The target is acyl carrier protein phosphodiesterase.

Target sequence: MNHLAHTLLAGDDEALQLGGMLGDFVHGTPDPARFAPRVIDGIRLHRAIDVYTDAHAEVLAAKAQLPPPYRRYAGILLDMWFDRSLARDFSHWSGRPLAPFSDDLRALLWRQDALLPPALRRFRAYMDLQGLPAGYADDVILGEALAGIGQRLTRANPLDSALPVLLAQETQLQARFEAFFPELREFARGWIENAGGNTQPVASPGNPLSISPCKQGER

Starting minibinder sequence: MDEAFWVFLTFSVLKRLMRDDDDDDDAKEIFEDLKRFFKENGLDDEEDRELLEELWQEFRRRR

In silico complex, binder last:
Amino acid sequence: MNHLAHTLLAGDDEALQLGGMLGDFVHGTPDPARFAPRVIDGIRLHRAIDVYTDAHAEVLAAKAQLPPPYRRYAGILLDMWFDRSLARDFSHWSGRPLAPFSDDLRALLWRQDALLPPALRRFRAYMDLQGLPAGYADDVILGEALAGIGQRLTRANPLDSALPVLLAQETQLQARFEAFFPELREFARGWIENAGGNTQPVASPGNPLSISPCKQGER
Amino acid sequence: MDEAFWVFLTFSVLKRLMRDDDDDDDAKEIFEDLKRFFKENGLDDEEDRELLEELWQEFRRRR
């Protein structure tokens, strides 16, 4: 999942939302001398969401639908595509309008400037210019992002032609997102409830019937 | 300006692509692209170097 999903799934707690943004920019054990306990919970939630998403049966099926050569990039493509799906139906999923949610997140990142790693501080400036994460609903922005990434890879790749491939499967990908996202929300809600006053491990990720991924990173 | 901003979006995507690649040689190539991305965008202070090192160690542990 990408930035819109991670911050929505954090709920109304600004510390969890901040941790949701930090998750891509903080690796290893989060430093308790740098981050408040609830911010650390948000970083751990971000990681738990990604582990759960990567193992989920509907996500795996969606990746398998992408034809070669796009299937090699399926993780990236679906992370961006599912944030698009979320953004385009945001009021349905969240009960909130997208633009105010996006504006409040960016305002939070400015209030918490001292906590931000340099890479996230620079990304915040980009978020301001493009109106992110609300801008992820825009197919022009999505297509330009994929092409721009593809130009920066040393290897030959099909990312500059990926958007038409995703659009051709839009109905099927939407159906998979609608089957997947309610289960992800329930996972995140349960995770937050268990973390709020206790230290119990988060349940195994992926399909609720999945037998075993190994324990993933920090908790 | 616009170029620099797309490059920051690329950081998270290159990290994920490196993580998802099932060939160690291909993953090393992606990591070299990520290092070049940091250097080209002036992300070369101590915290940025630590981020790259931690990312590489995480990749090594998961493989």

All structures and binding outcomes described here are computed predictions, not measurements.

The first candidate carries Asp33Ser and Asp48Tyr. In the starting binder, Asp33 on helix 2 lies against target Leu153 and hydrogen-bonds to Thr154, including its backbone, while Asp48 on helix 3 only grazes target Pro118 and Ala119. Taken together, the mutations appear to disfavor predicted binding. The candidate yields no reliable pose. Serine may be too short to keep the hydrogen bonds, but the tyrosine could equally be responsible.

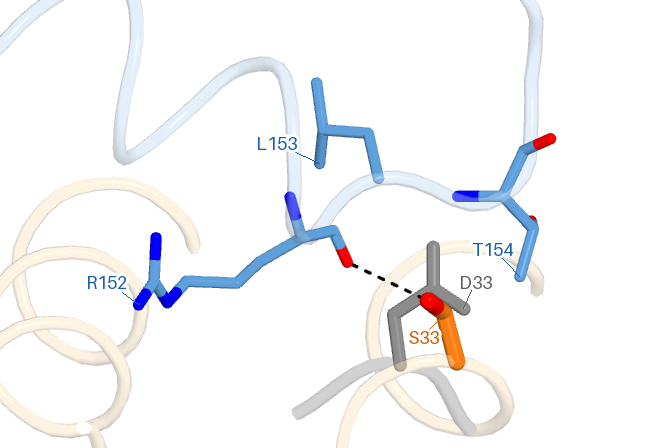
Asp33Ser beside target Arg152, Leu153 and Thr154, with the old side chain in gray, the new one in orange and target residues in blue. Dashes in these pictures mark polar contacts in a single prediction; some don't hold up in repeat predictions, and the text doesn't count them.

The next candidate combines Asp20Ser and Asp21Trp. Binder Asp20, on helix 1, sits near the like charge of target Asp54, and Asp21, in the following loop, forms salt bridges with target Arg72 and Arg155. If both were made, predicted binding would probably be compromised. The complex cannot be modelled with confidence. Losing the salt bridges plausibly outweighs any relief of repulsion at position 20.

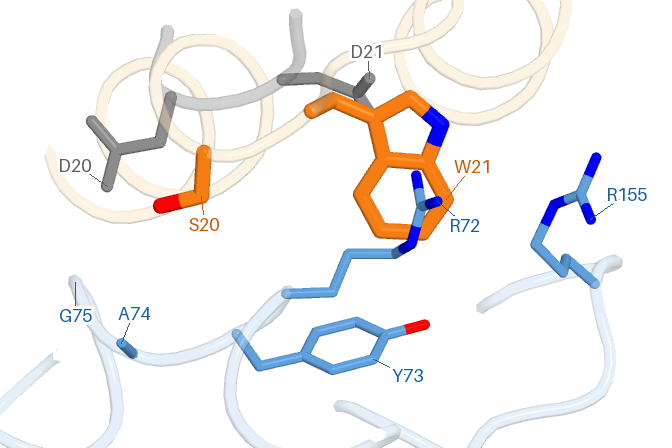
Asp21Trp and Asp20Ser near target Arg72, Tyr73, Ala74, Gly75 and Arg155.

Glu3Lys and Glu47Arg each reverse a charge. Binder Glu3, on helix 1, has no persistent target contact, whereas Glu47, on helix 3, pairs with target Arg34 and rests on Pro118. The variant is annotated as affinity-lowering in the predictions. It has no dependable pose. An arginine facing target Arg34 would turn attraction into repulsion, although the lysine may also contribute.

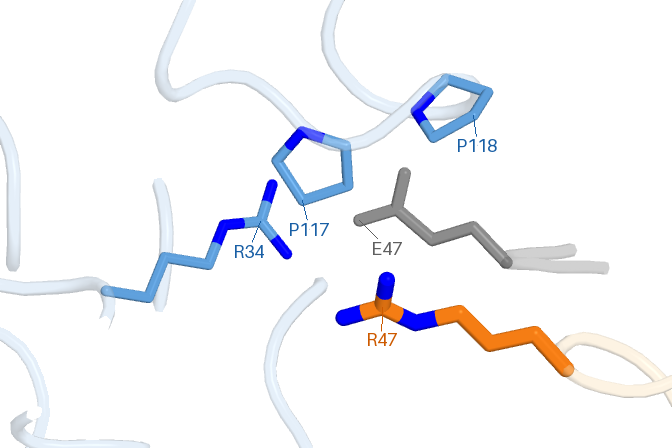
Glu47Arg with target Arg34, Pro117 and Pro118.

Glu3Met changes only the first of those binder positions, where the glutamate has no stable partner. Taken on its own, it appears to disfavor computed binding. Again the placement is uncertain, and the contacts do not explain the loss. One possibility is that a negative charge here complements nearby target arginines.

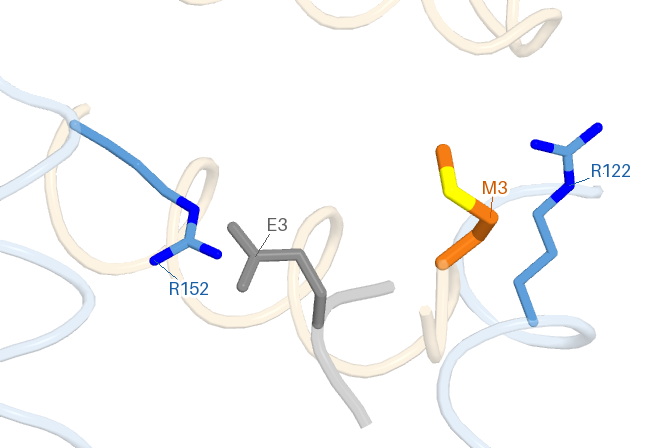
Glu3Met, overlaid on the earlier design's pose, with target Arg122 and Arg152.

Asp33Glu lengthens the binder side chain that engages target Leu153 and Thr154. If it were made, predicted binding would probably be about the same. Glutamate keeps those interactions and adds a salt bridge to target Arg155, but packing is lost elsewhere, including binder Glu29 on target Thr154 and binder Glu47 on target Pro118. The changes may cancel, and the starting design remains the current lead.

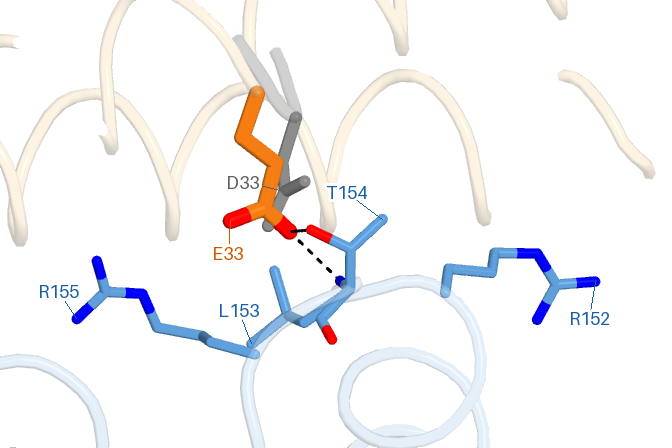
Asp33Glu with target Arg152, Leu153, Thr154 and Arg155.

Phe8Ile and Ser12Leu lie one turn apart on binder helix 1. Phe8 rests on target Phe123, and Ser12 only brushes target His3 and Asp24. This variant is annotated as affinity-enhancing in the predictions and becomes the current lead. Ile8 contacts target Ala119, Arg122 and Phe123, while Leu12 fits against target Asp24, Phe25 and Phe123. Binder Lys15 also gains a hydrogen bond to target His27. The aliphatic pair probably covers the target's phenylalanines more fully, though neither mutation can be credited alone.

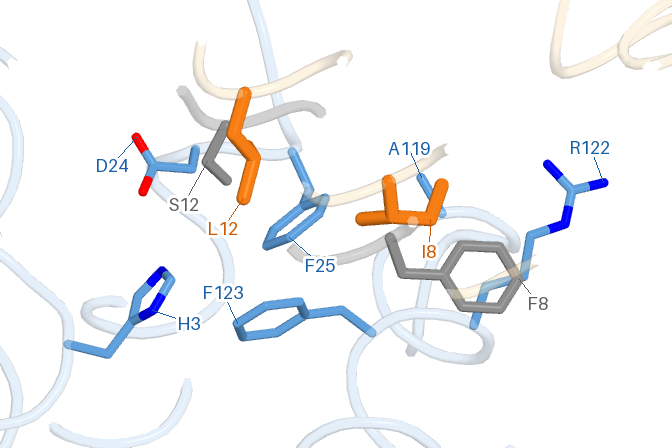
Phe8Ile and Ser12Leu among target His3, Asp24, Phe25, Ala119, Arg122 and Phe123.

Phe5Arg and Arg16His are made on this new lead, both in helix 1. Binder Phe5 lies on target Tyr126. Binder Arg16 forms salt bridges with target Asp54 and Asp79 and rests on Gly75 and Ile76, close to the like charge of Lys63. Jointly, the mutations appear to disfavor predicted binding strongly. No credible pose emerges. Histidine is shorter than arginine and mostly neutral, so it probably cannot hold the aspartates, while Arg5 brings charge to an aromatic contact.

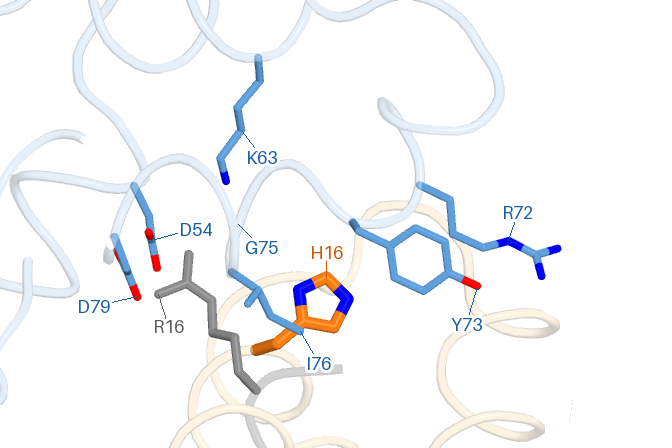
Arg16His with target Asp54, Lys63, Arg72, Tyr73, Gly75, Ile76 and Asp79.

Phe37Tyr and Arg61Val alter peripheral binder positions. Phe37, on helix 2, skims target Arg152, and Arg61, on helix 3, has no lasting target contact. If these were made, modelled binding would probably be compromised. Tyr37 makes the same marginal contact, and Val61 finds no partner. Elsewhere, binder Val13 and Leu14 lose target Leu153 as binder Thr10 gains it, and binder Asp33 loses a salt bridge to target Arg155. The mutated residues' own contacts offer no explanation.

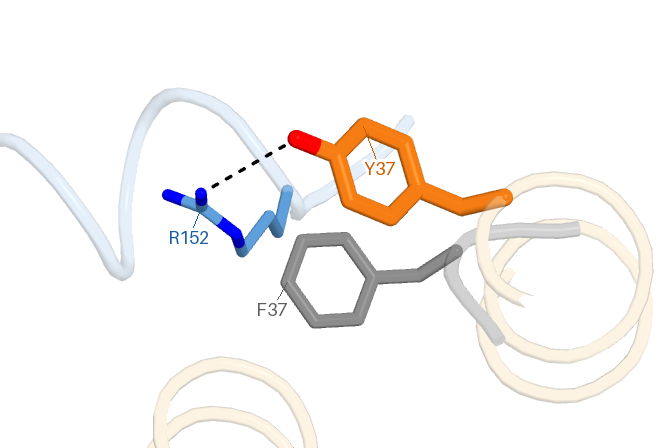
Phe37Tyr near target Arg152, with the old binder overlaid on the new pose.

Phe5Met replaces the binder ring that lies on target Tyr126. The variant is annotated as strongly affinity-enhancing in the predictions and takes over as the current lead. Met5 keeps Tyr126 and also reaches target Ala125. Binder Phe37 and Leu43 gain packing on target Arg152 and Arg122, respectively, although binder Val13 loses target Leu153. A flexible nonpolar chain probably follows this part of the target helix better than a rigid ring does.

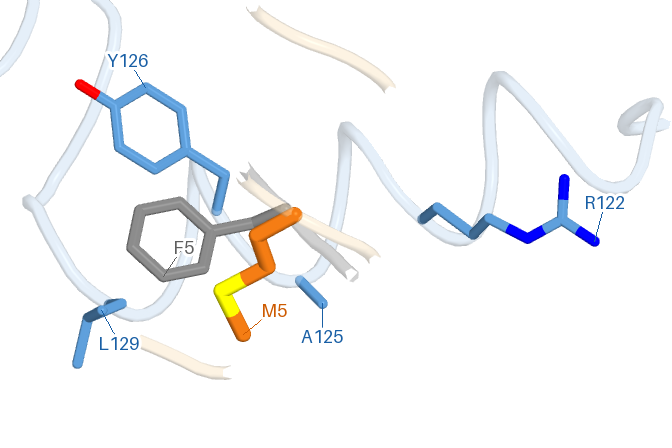
Phe5Met with target Arg122, Ala125, Tyr126 and Leu129.

The following candidate pairs Glu29Asp with Asp48Arg. Binder Glu29, on helix 2, has only a glancing contact with target Arg155, while binder Asp48 now forms a salt bridge with target Arg122. In combination, they appear to disfavor predicted binding sharply. The pose is unreliable. Charge reversal opposite Arg122 is a likelier cause than shortening a marginal glutamate, but the two are not separated.

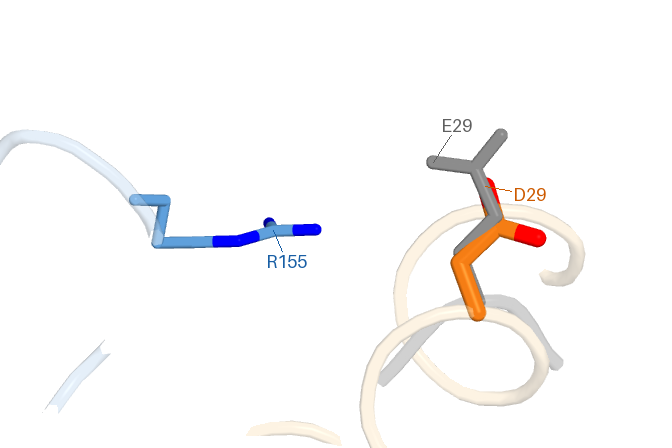
Glu29Asp, overlaid on the earlier design's pose, with target Arg155.

Leu9Val is combined with Asp33Glu. Binder Leu9, on helix 1, sits against target Phe123, Tyr126 and Ile149, and binder Asp33 hydrogen-bonds to target Thr154. If both were made, predicted binding would probably be essentially untouched. Val9 retains the same partners, and Glu33 keeps the hydrogen bond while adding packing and a backbone hydrogen bond at Thr154. Both positions seem to tolerate a conservative change in length. Neither mutation is carried forward.

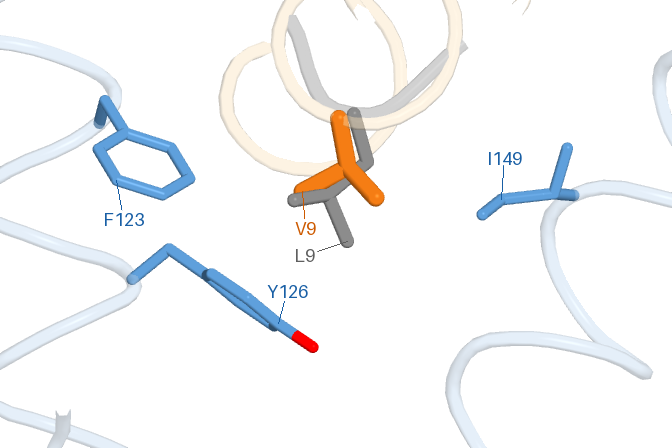
Leu9Val with target Phe123, Tyr126 and Ile149.

Glu29Ser and Leu43Ile come next. Binder Glu29 still only grazes target Arg155, and Leu43, in the loop between helices 2 and 3, leans on target Arg122. The variant is annotated as affinity-enhancing in the predictions, and it becomes the current lead. Ser29 and Ile43 make much the same contacts as their predecessors, but binder Glu47 regains its salt bridge to target Arg34. A small repositioning of helix 3 could account for the gain, though it cannot be assigned to either mutation.

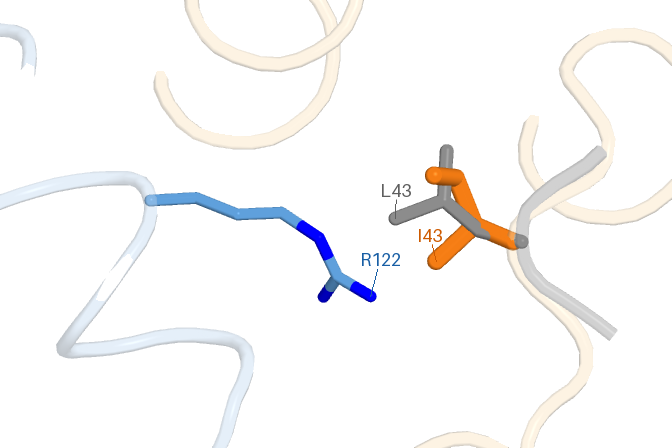
Leu43Ile beside target Arg122.

Thr10Leu enlarges a residue of binder helix 1 that lightly touches target Ile149, Arg152 and Leu153. Taken on its own, it appears to disfavor computed binding strongly. Leu10 does pack against Ile149 and Leu153, and some contacts form elsewhere. However, binder Leu14 loses target Leu153, and binder Lys15 loses both its salt bridge and its backbone hydrogen bond to target Asp24. The extra bulk probably shifts the helix, trading established interactions for local packing.

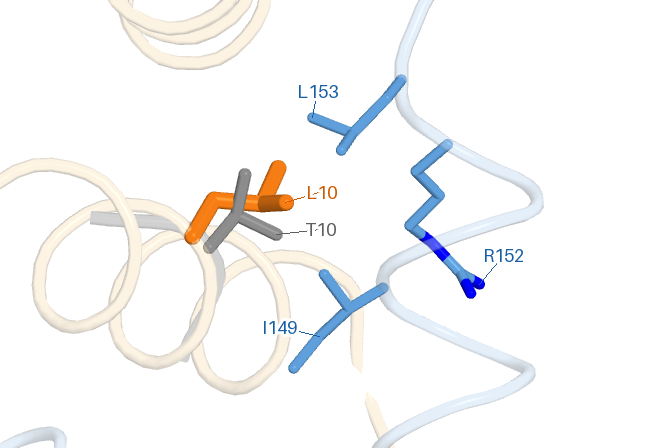
Thr10Leu with target Ile149, Arg152 and Leu153.

Met5Arg is paired with Arg61Gln. Binder Met5 lies on target Ala125 and Tyr126, and binder Arg61 now brushes target Gly28. If these were made, predicted binding would probably be severely compromised. Arg5 contacts target Tyr126 and Leu129 but not Ala125, binder Met1 loses its hold on Tyr126 and Leu129, and Gln61 has no steady partner. Arginine may displace Met1 and suit this nonpolar patch poorly. That fits the earlier Arg5 candidate, although both carry a second mutation.

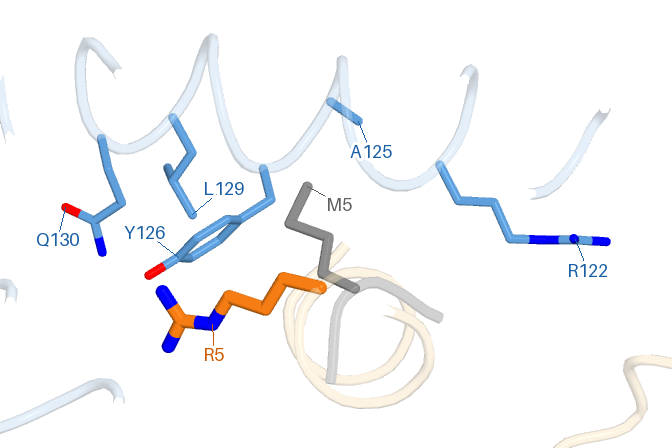
Met5Arg with target Arg122, Ala125, Tyr126, Leu129 and Gln130.

Asp26Glu extends an acid on binder helix 2 that forms salt bridges with target Arg72 and Arg155. The variant is annotated as affinity-lowering in the predictions. Glu26 keeps both bridges, and target Arg155 gains a hydrogen bond from binder Ser29 and a salt bridge with binder Asp33. Binder Glu47, however, loses target Arg34. The longer side chain may shift the binder slightly, but the contacts explain the result only in part.

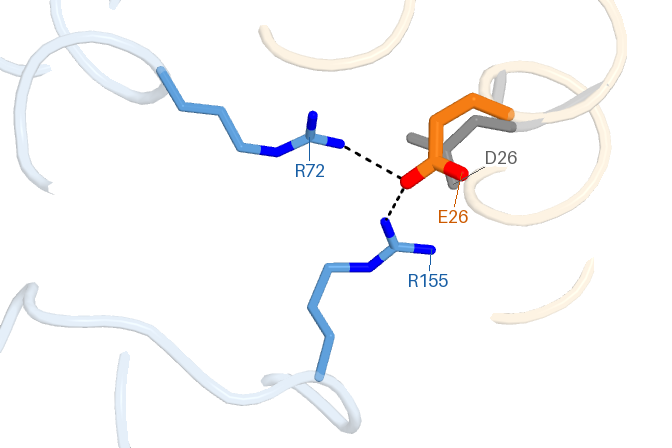
Asp26Glu with target Arg72 and Arg155.

The best design overall carries Phe5Met, Phe8Ile, Ser12Leu, Glu29Ser and Leu43Ile. Its predicted binding is far better than that of the starting design, and its interface is modelled with confidence.

Final sequence: MDEAMWVILTFLVLKRLMRDDDDDDDAKSIFEDLKRFFKENGIDDEEDRELLEELWQEFRRRR

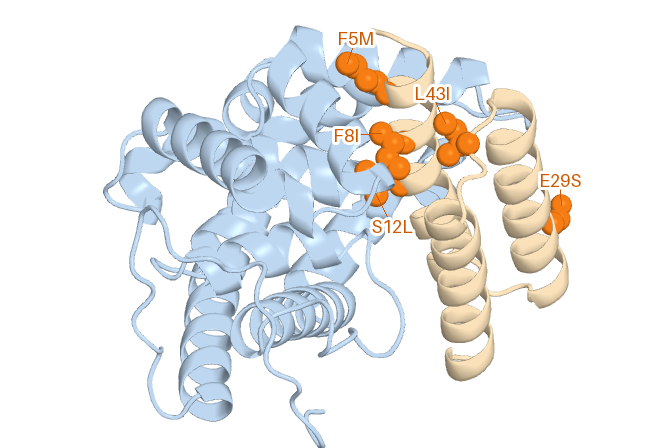
The final complex, with the target in pale blue, the binder in pale orange and side chains that differ from the start as orange spheres.

For this target, the predictions favor a binder whose first helix presents well-fitted aliphatic side chains. These are methionine at position 5 for target Ala125 and Tyr126, isoleucine and leucine at 8 and 12 for target Phe25 and Phe123, and leucine or valine at 9. Position 10 does better with threonine than with the larger leucine. Further along, binder Lys15 and Arg16 supply positive charge for target Asp24, Asp54 and Asp79.

The target's arginines are best met by acids: binder Asp21 and Asp26 for Arg72, Asp26 for Arg155, Glu47 for Arg34, Asp48 for Arg122, and Glu3, which pairs with Arg152 in the final model. Position 33 accepts either acid as a hydrogen-bond partner for target Thr154, and the favored design has serine at 29 and isoleucine at 43. The predictions argue against removing or reversing the paired charges, placing arginine at 5 or lengthening Asp26, although much of the evidence on charge comes from double mutations.